# Minibinder mutants against an Anaerobacillus tRNA methyltransferase

The target was a tRNA methyltransferase from Anaerobacillus, or possibly one domain of it.

Target sequence: MNPFILQMVNHKLNTLTKEELIQYAKQYQFKISDAQATKIIAILRSERIDVTNKAQRERILAKVKQQIDAKTEKQVNEMLKQYDQYL

Starting binder: SLKRLLRFAAKDDVRLNQKEWKEAAKDDDTLRRLAERRARETVEFFVKEGGLDYSDERIQNLIDMFAEQLFLVAKAN

Structure prediction before any mutation:
């Protein structure tokens, strides 16, 4: 694992703003409302993100499904999978 | 891969700082200097934050690689 890549990815996930999330969703042709983005960011900020932590990823996705819906969970999962290509 | 991550990061920076990048893109020398400055700031930040024990040469190679991605992305916009 390239530790420089890991630092950049984790930093981005830990500092991601609502505005950035909405822009990234548009790039993947997902429609995420302001209210949904607010909830997603709150969930991402509930833990210090380590992109290699699979149990954490499962917990975060479960919170998105529970607090928002299954469609949004699948969208967030797809966006998180884009980071896997760098690792 | 590292190059693909740096291209993603470059697209992100250019999109989030469009006014600054568009102004610099009016002149290739200005654009290259901004790209080099921003790449150095970013690479040095992550090396320090990660506590990475990289040689000066390795750090400069990362800076040069990211600067090229920033220049190319900003010029294409």
């Amino acid at each position: 694992m390239n530790p420089f890549i890991l630092q950049m990815v984790n930093h981005k996930l830990n500092t991601l703003t609502k505005e950035e999330l909405i822009q990234y969703a548009k790039q993947y042709q997902f429609k995420i409302s302001d209210a949904q983005a607010t909830k997603i960011i709150a969930i991402l900020r509930s833990e210090r993100i380590d992109v290699t932590n699979k149990a954490q990823r499962e917990r975060i996705l479960a919170k998105v499904k529970q607090q928002i819906d299954a469609k949004t969970e699948k969208q967030v999962n797809e966006m998180l999978k884009q980071y896997d290509q760098y690792l | 891969s590292l190059k693909r991550l740096l291209r993603f990061a470059a697209k992100d920076d250019v999109r989030l700082n469009q006014k600054e990048w568009k102004e610099a893109a009016k002149d290739d020398d200005t654009l290259r200097r901004l790209a080099e400055r921003r790449a150095r700031e970013t690479v040095e930040f992550f090396v320090k934050e990660g506590g990475l024990d990289y040689s000066d040469e390795r750090i400069q190679n990362l800076i040069d690689m990211f600067a090229e991605q920033l220049f190319l992305v900003a010029k294409a916009n």

All structures and binding effects described here were predicted by computation, and none was measured.

## 1. p.Ser1Asp/p.Leu2Ile/p.Thr30Glu

The starting binder served as the first template. Its Ser1 grazed target Ile5, Gln85 and Tyr86, Leu2 in helix 1 lay against target Phe4 and Ile5, and Thr30 in helix 3 had no lasting contact.

The mutant scored below the template and was set aside. Ile2 kept the same partners, but binder Leu5 lost target Val9. Branching near the backbone may have disturbed the packing, although the added negative charges could also have mattered.

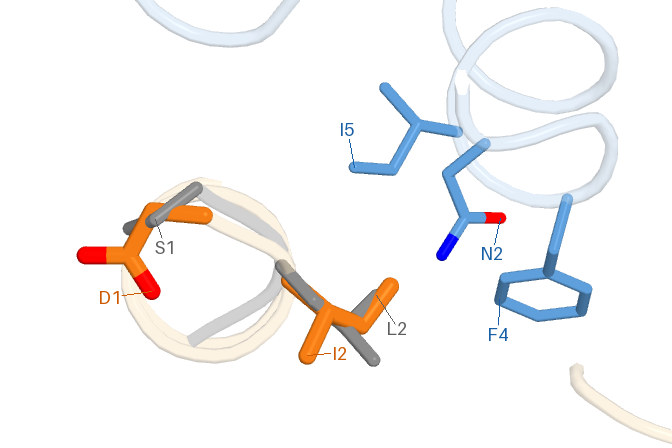
p.Leu2Ile/p.Ser1Asp, with old side chains gray, new ones orange, and target Asn2, Phe4 and Ile5 blue. These views use one predicted model apiece and draw its polar contacts as dashes; the text goes by what most predictions agree on, which may be fewer bonds.

## 2. p.Phe8Asn/p.Gly50His

Binder Phe8 in helix 1 rested on target Tyr24, while Gly50 in helix 3 brushed target Gln7.

The predicted loss was large, and the template stayed. The mutant could not be placed reliably on the target, so no contacts explained it. Removing an aromatic surface or crowding the glycine site were both plausible causes.

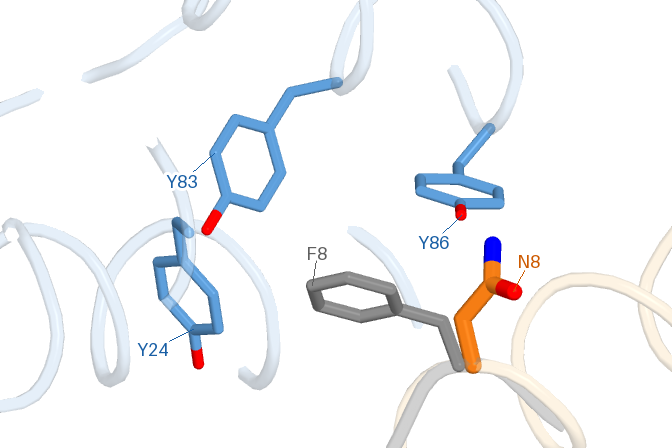
p.Phe8Asn overlaid on the template's pose, with target Tyr24, Tyr83 and Tyr86.

## 3. p.Arg15Phe/p.Phe45Leu/p.Phe46Asn

Binder Arg15 in helix 1 touched target Gln23. In helix 3, Phe45 met target His11, and Phe46 covered target Phe4, Gln7, Met8 and His11.

A predicted gain made this mutant the new template. Phe15 and Leu45 retained their predecessors' partners, and binder Leu16 reached target Gln23. Asn46 gave up target His11 but hydrogen-bonded to target Gln7. Pairing these amides may have helped, though no mutation was tested alone.

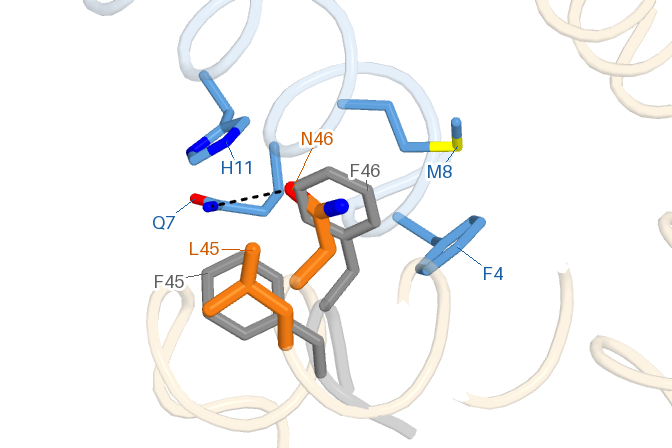
p.Phe46Asn/p.Phe45Leu beside target Phe4, Gln7, Met8 and His11.

## 4. p.Glu49Thr/p.Leu52Val

Binder Glu49 in helix 3 hydrogen-bonded to target His11, and Leu52 in the following loop sat against target Pro3 and Phe4.

The pair scored below the template, which was retained. Thr49 only skimmed target Gln7, Val52 held just target Pro3, and binder Leu45 left target His11. The shorter side chains probably lacked reach, and a new hydrogen bond from binder Tyr54 to target Asn2 apparently did not compensate.

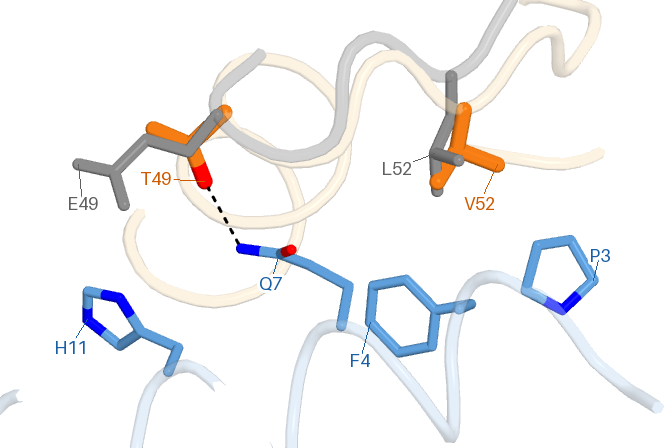
p.Leu52Val/p.Glu49Thr with target Pro3, Phe4, Gln7 and His11.

## 5. p.Ser1Trp/p.Arg4Tyr/p.Leu5Trp

Binder Ser1 made only glancing contacts. In helix 1, Arg4 leaned on target Tyr86, and Leu5 on target Ile5, Met8 and Tyr86.

Predicted binding was about unchanged, so the template stood. Trp5 added target Val9 and Tyr83, whereas Trp1 and Tyr4 hardly engaged. Binder Leu2 lost target Phe4, Leu6 lost target Met8, and Asp12 lost its salt bridge to target Lys12. Gains and losses may have cancelled.

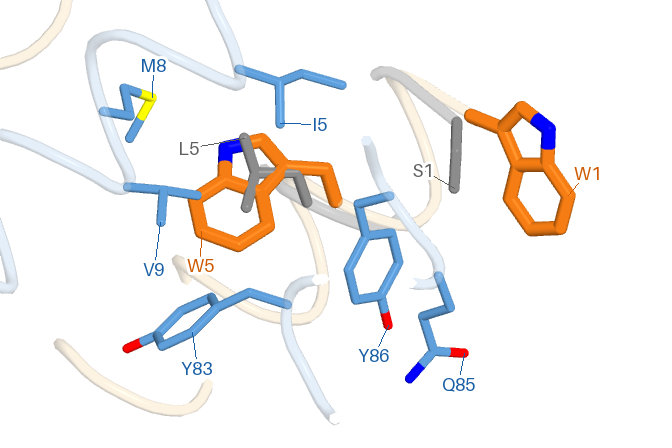
p.Leu5Trp/p.Ser1Trp with target Ile5, Met8, Val9, Tyr83, Gln85 and Tyr86.

## 6. p.Leu2Val/p.Glu49Leu/p.Tyr54Val

Binder Leu2 and loop residue Tyr54 both touched target Phe4, with Leu2 also meeting target Ile5. Glu49 supplied the hydrogen bond to target His11.

This mutant scored far below the template and was dropped. No dependable binding arrangement emerged. Trimming the side chains around target Phe4 while removing a polar partner may have left too little to hold the binder.

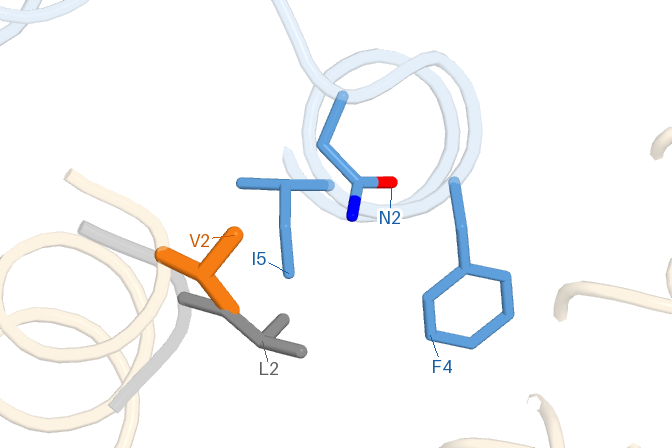
p.Leu2Val near target Asn2, Phe4 and Ile5.

## 7. p.Ser1Phe/p.Leu2Val

At the binder's N-terminus, Ser1 lightly touched target Ile5, Gln85 and Tyr86, while Leu2 spanned target Phe4 and Ile5.

The result was a predicted loss, leaving the template in place. Phe1 remained peripheral, and both Val2 and binder Asn46 were out of contact with target Phe4. Valine was probably too short to substitute for leucine, though Phe1 could have contributed.

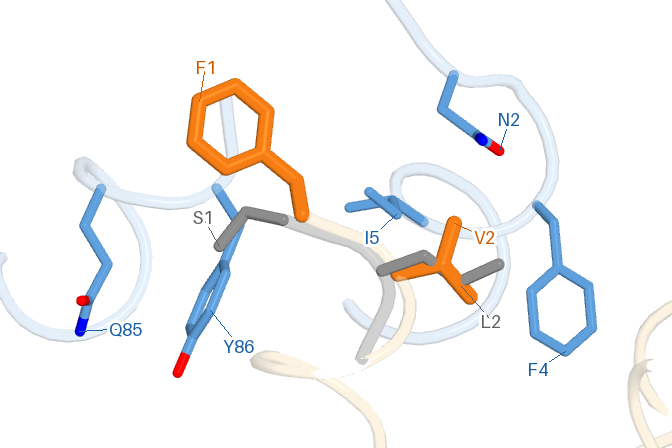
p.Leu2Val/p.Ser1Phe with target Asn2, Phe4, Ile5, Gln85 and Tyr86.

## 8. p.Phe15Gln/p.Asn46His

Binder Phe15 rested on target Gln23. Asn46 contacted target Phe4, Gln7 and Met8, hydrogen-bonding to the glutamine.

The mutant scored about level with the template and was not adopted. Gln15 kept target Gln23, while His46 traded the hydrogen bond for contact with target His11. Binder Leu16 and Leu45 lost target Gln23 and His11, respectively. Both mutated sites appeared to tolerate different chemistry.

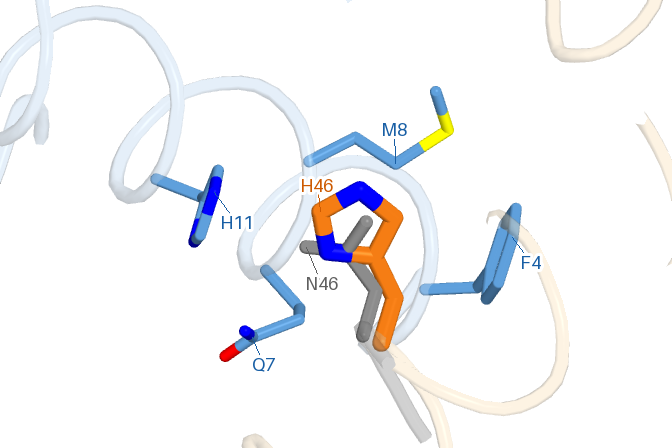
p.Asn46His beside target Phe4, Gln7, Met8 and His11.

## 9. p.Arg4Phe/p.Tyr54Val

Binder Arg4 lay along target Tyr86, and Tyr54 against target Phe4.

A large predicted loss followed, and the template was kept. The complex was too uncertain to read contacts from. Sharing p.Tyr54Val with mutant 6 suggested that the ring mattered beside target Phe4, although neither mutant isolated it.

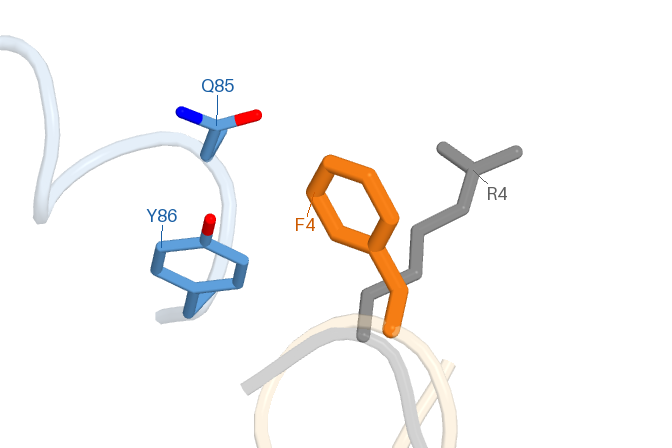
p.Arg4Phe overlaid on the template's pose, with target Gln85 and Tyr86.

## 10. p.Leu5Trp/p.Leu16His

Binder Leu5 contacted target Ile5, Met8 and Tyr86. Farther along helix 1, Leu16 met target Glu20 and Gln23.

This mutant scored above the template and replaced it. Trp5 extended to target Val9 and Tyr83, and His16 added target Tyr24, although binder Leu2 and Asn46 lost target Phe4 and Leu6 lost target Met8. The broad indole probably suited this hydrophobic patch. It had also appeared in the neutral mutant 5, however, so any benefit seemed to depend on the accompanying mutations.

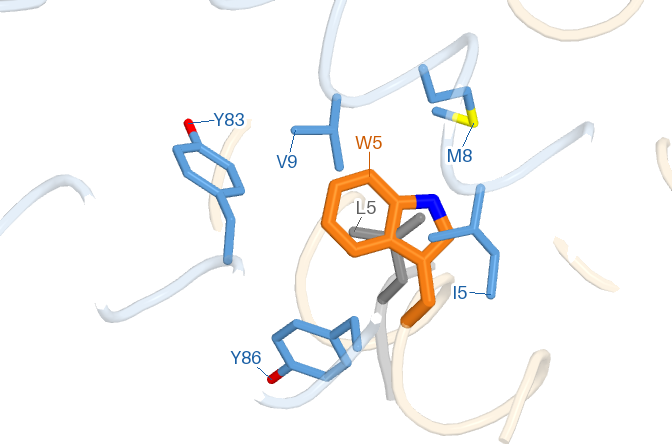
p.Leu5Trp among target Ile5, Met8, Val9, Tyr83 and Tyr86.

## 11. p.His16Arg/p.Gly50His

Binder His16 touched target Glu20, Gln23 and Tyr24, while Gly50 just reached target Gln7.

The template survived, as the predicted loss was large. Arg16 formed a salt bridge with target Glu20 but approached the positive target Lys12. His50 hydrogen-bonded to target Gln7, while binder Asn46 and Glu49 lost their bonds to target Gln7 and His11. Repulsion and displaced hydrogen bonds may have outweighed the new interactions.

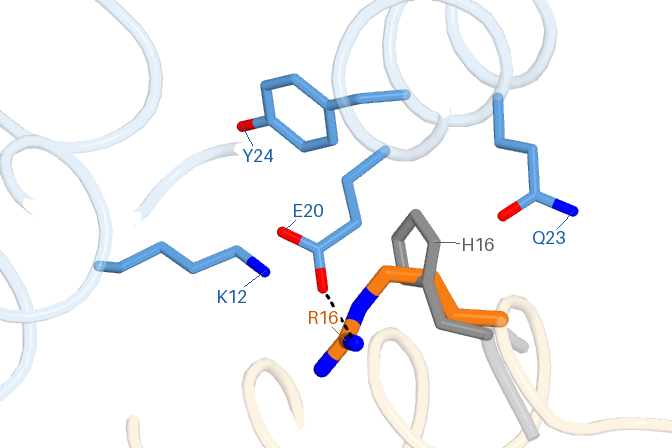
p.His16Arg with target Lys12, Glu20, Gln23 and Tyr24.

## 12. p.Leu2Phe/p.Val43Phe

Binder Leu2 now rested only on target Ile5, and Val43 in helix 3 abutted target Phe4.

The mutant fell far below the template and was discarded. It yielded no trustworthy placement, so the cause remained uncertain. The added rings may have overfilled the space around target Phe4.

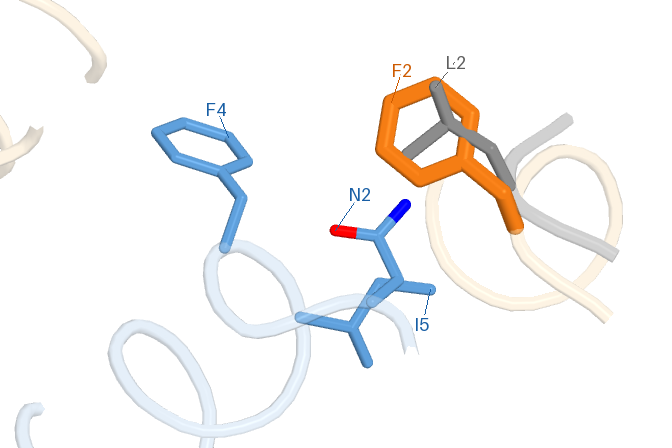
p.Leu2Phe near target Asn2, Phe4 and Ile5.

## 13. p.Trp5Phe/p.Phe15Met/p.Asn46Leu

Binder Trp5 covered target Ile5, Met8, Val9, Tyr83 and Tyr86. Phe15 met target Gln23, and Asn46 met target Gln7 and Met8.

There was no clear predicted change, and the template remained. Phe5 lost target Tyr83, while Met15 added target Tyr24 and Gln27. Leu46 exchanged the hydrogen bond to target Gln7 for packing against target Phe4 and His11. Wider contact at these sites may have offset the smaller ring and missing bond.

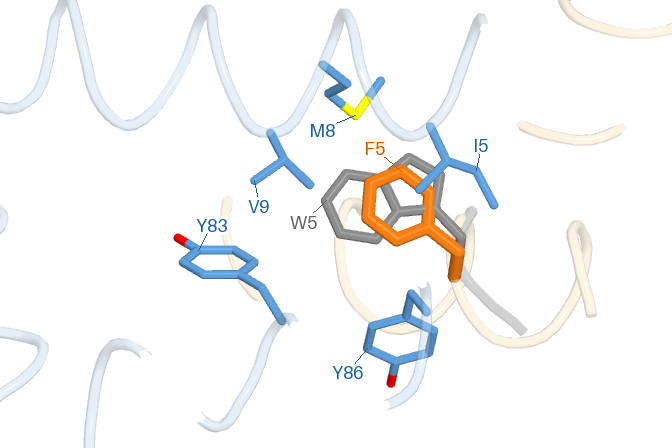
p.Trp5Phe among target Ile5, Met8, Val9, Tyr83 and Tyr86.

## 14. p.Phe15Met/p.His16Leu

Binder Phe15 and His16 shared target Gln23, with His16 also touching target Glu20 and Tyr24.

Together the mutations gave a predicted gain and entered the template. Met15 reached target Gln23 and Tyr24, and the restored Leu16 lay against target Glu20 and Gln23. Flexible methionine may have fitted this surface better than a rigid ring, enough to absorb the loss of the salt bridge between binder Asp12 and target Lys12, but its effect was not isolated.

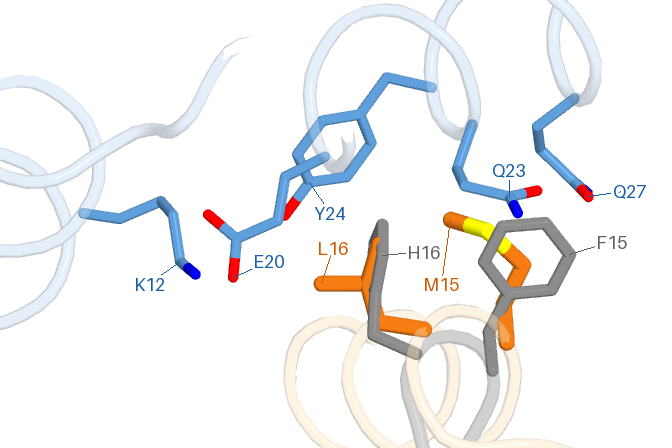
p.His16Leu/p.Phe15Met with target Lys12, Glu20, Gln23, Tyr24 and Gln27.

## 15. p.Asn46Tyr/p.Glu49Val/p.Leu52Ile

Binder Asn46 and Glu49 hydrogen-bonded to target Gln7 and His11, respectively, while Leu52 covered target Pro3 and Phe4.

Scoring far below the template, this mutant was not carried forward. Tyr46 spread over target Phe4, Gln7, Met8 and His11, and Ile52 kept leucine's partners. Both hydrogen bonds vanished, as did that between binder Asp12 and target Tyr24. Since position 46 had tolerated histidine and leucine, losing Glu49 was a likelier cause than losing the asparagine's bond, though tyrosine's bulk or isoleucine's shape could have contributed.

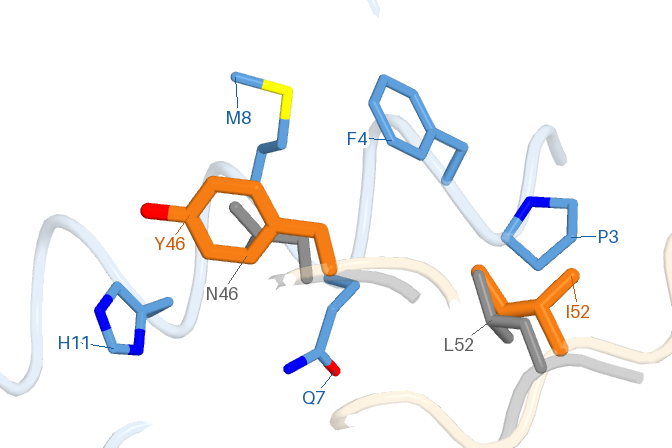
p.Asn46Tyr/p.Leu52Ile with target Pro3, Phe4, Gln7, Met8 and His11.

## 16. p.Met15Phe/p.Leu16Met/p.Tyr54Met

Binder Met15 contacted target Gln23 and Tyr24, Leu16 met target Glu20 and Gln23, and Tyr54 flanked target Phe4.

The combination brought a large predicted loss, so the template held. No convincing complex was obtained, as with every other replacement of Tyr54. That pattern pointed to the missing ring without excluding the helix 1 mutations.

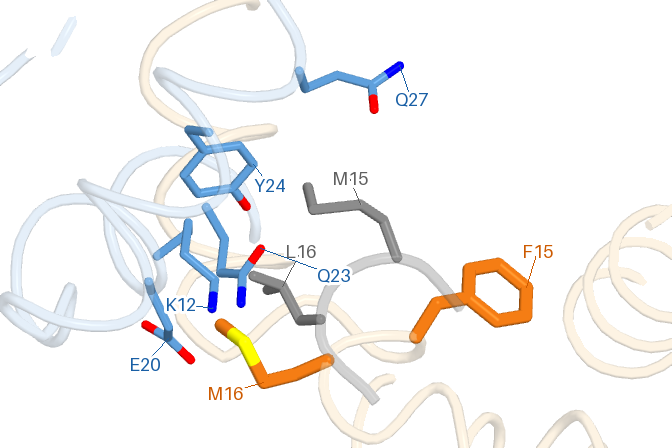
p.Leu16Met/p.Met15Phe overlaid on the template's pose, with target Lys12, Glu20, Gln23, Tyr24 and Gln27.

## What the predictions favored

Mutant 14 was the best design, scoring far above the start with a confidently modelled interface. Its net changes were p.Leu5Trp/p.Arg15Met/p.Phe45Leu/p.Phe46Asn.

Final binder: SLKRWLRFAAKDDVMLNQKEWKEAAKDDDTLRRLAERRARETVELNVKEGGLDYSDERIQNLIDMFAEQLFLVAKAN

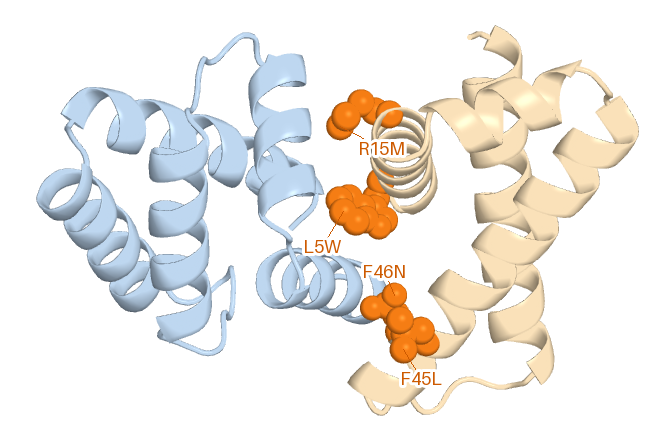
The final complex, with the target pale blue, the binder pale orange, and side chains that differ from the start as orange spheres.

The predictions favored a hydrophobic enclosure for target Phe4, built from binder Val43, Val47, Leu52, Tyr54 and Leu62, with Leu2 on target Ile5. Along binder helix 1, they favored aromatic Trp5 and Phe8 against target Tyr83 and Tyr86, and uncharged Met15 and Leu16 around target Gln23. Polar side chains completed the interface: binder Asp12, Asn46 and Glu49 hydrogen-bonded to target Tyr24, Gln7 and His11, respectively, although position 46 also accepted histidine or leucine.

The predictions disfavored mutants that replaced binder Leu2, Phe8, Glu49, Leu52 or Tyr54, put bulky rings at positions 43 or 50, or placed arginine at position 16 near target Lys12. Because mutations always came in combination, the firmest lessons were the recurring ones: keep leucine at binder position 2, a long hydrogen-bonding side chain at 49, glycine at 50 and an aromatic ring at 54.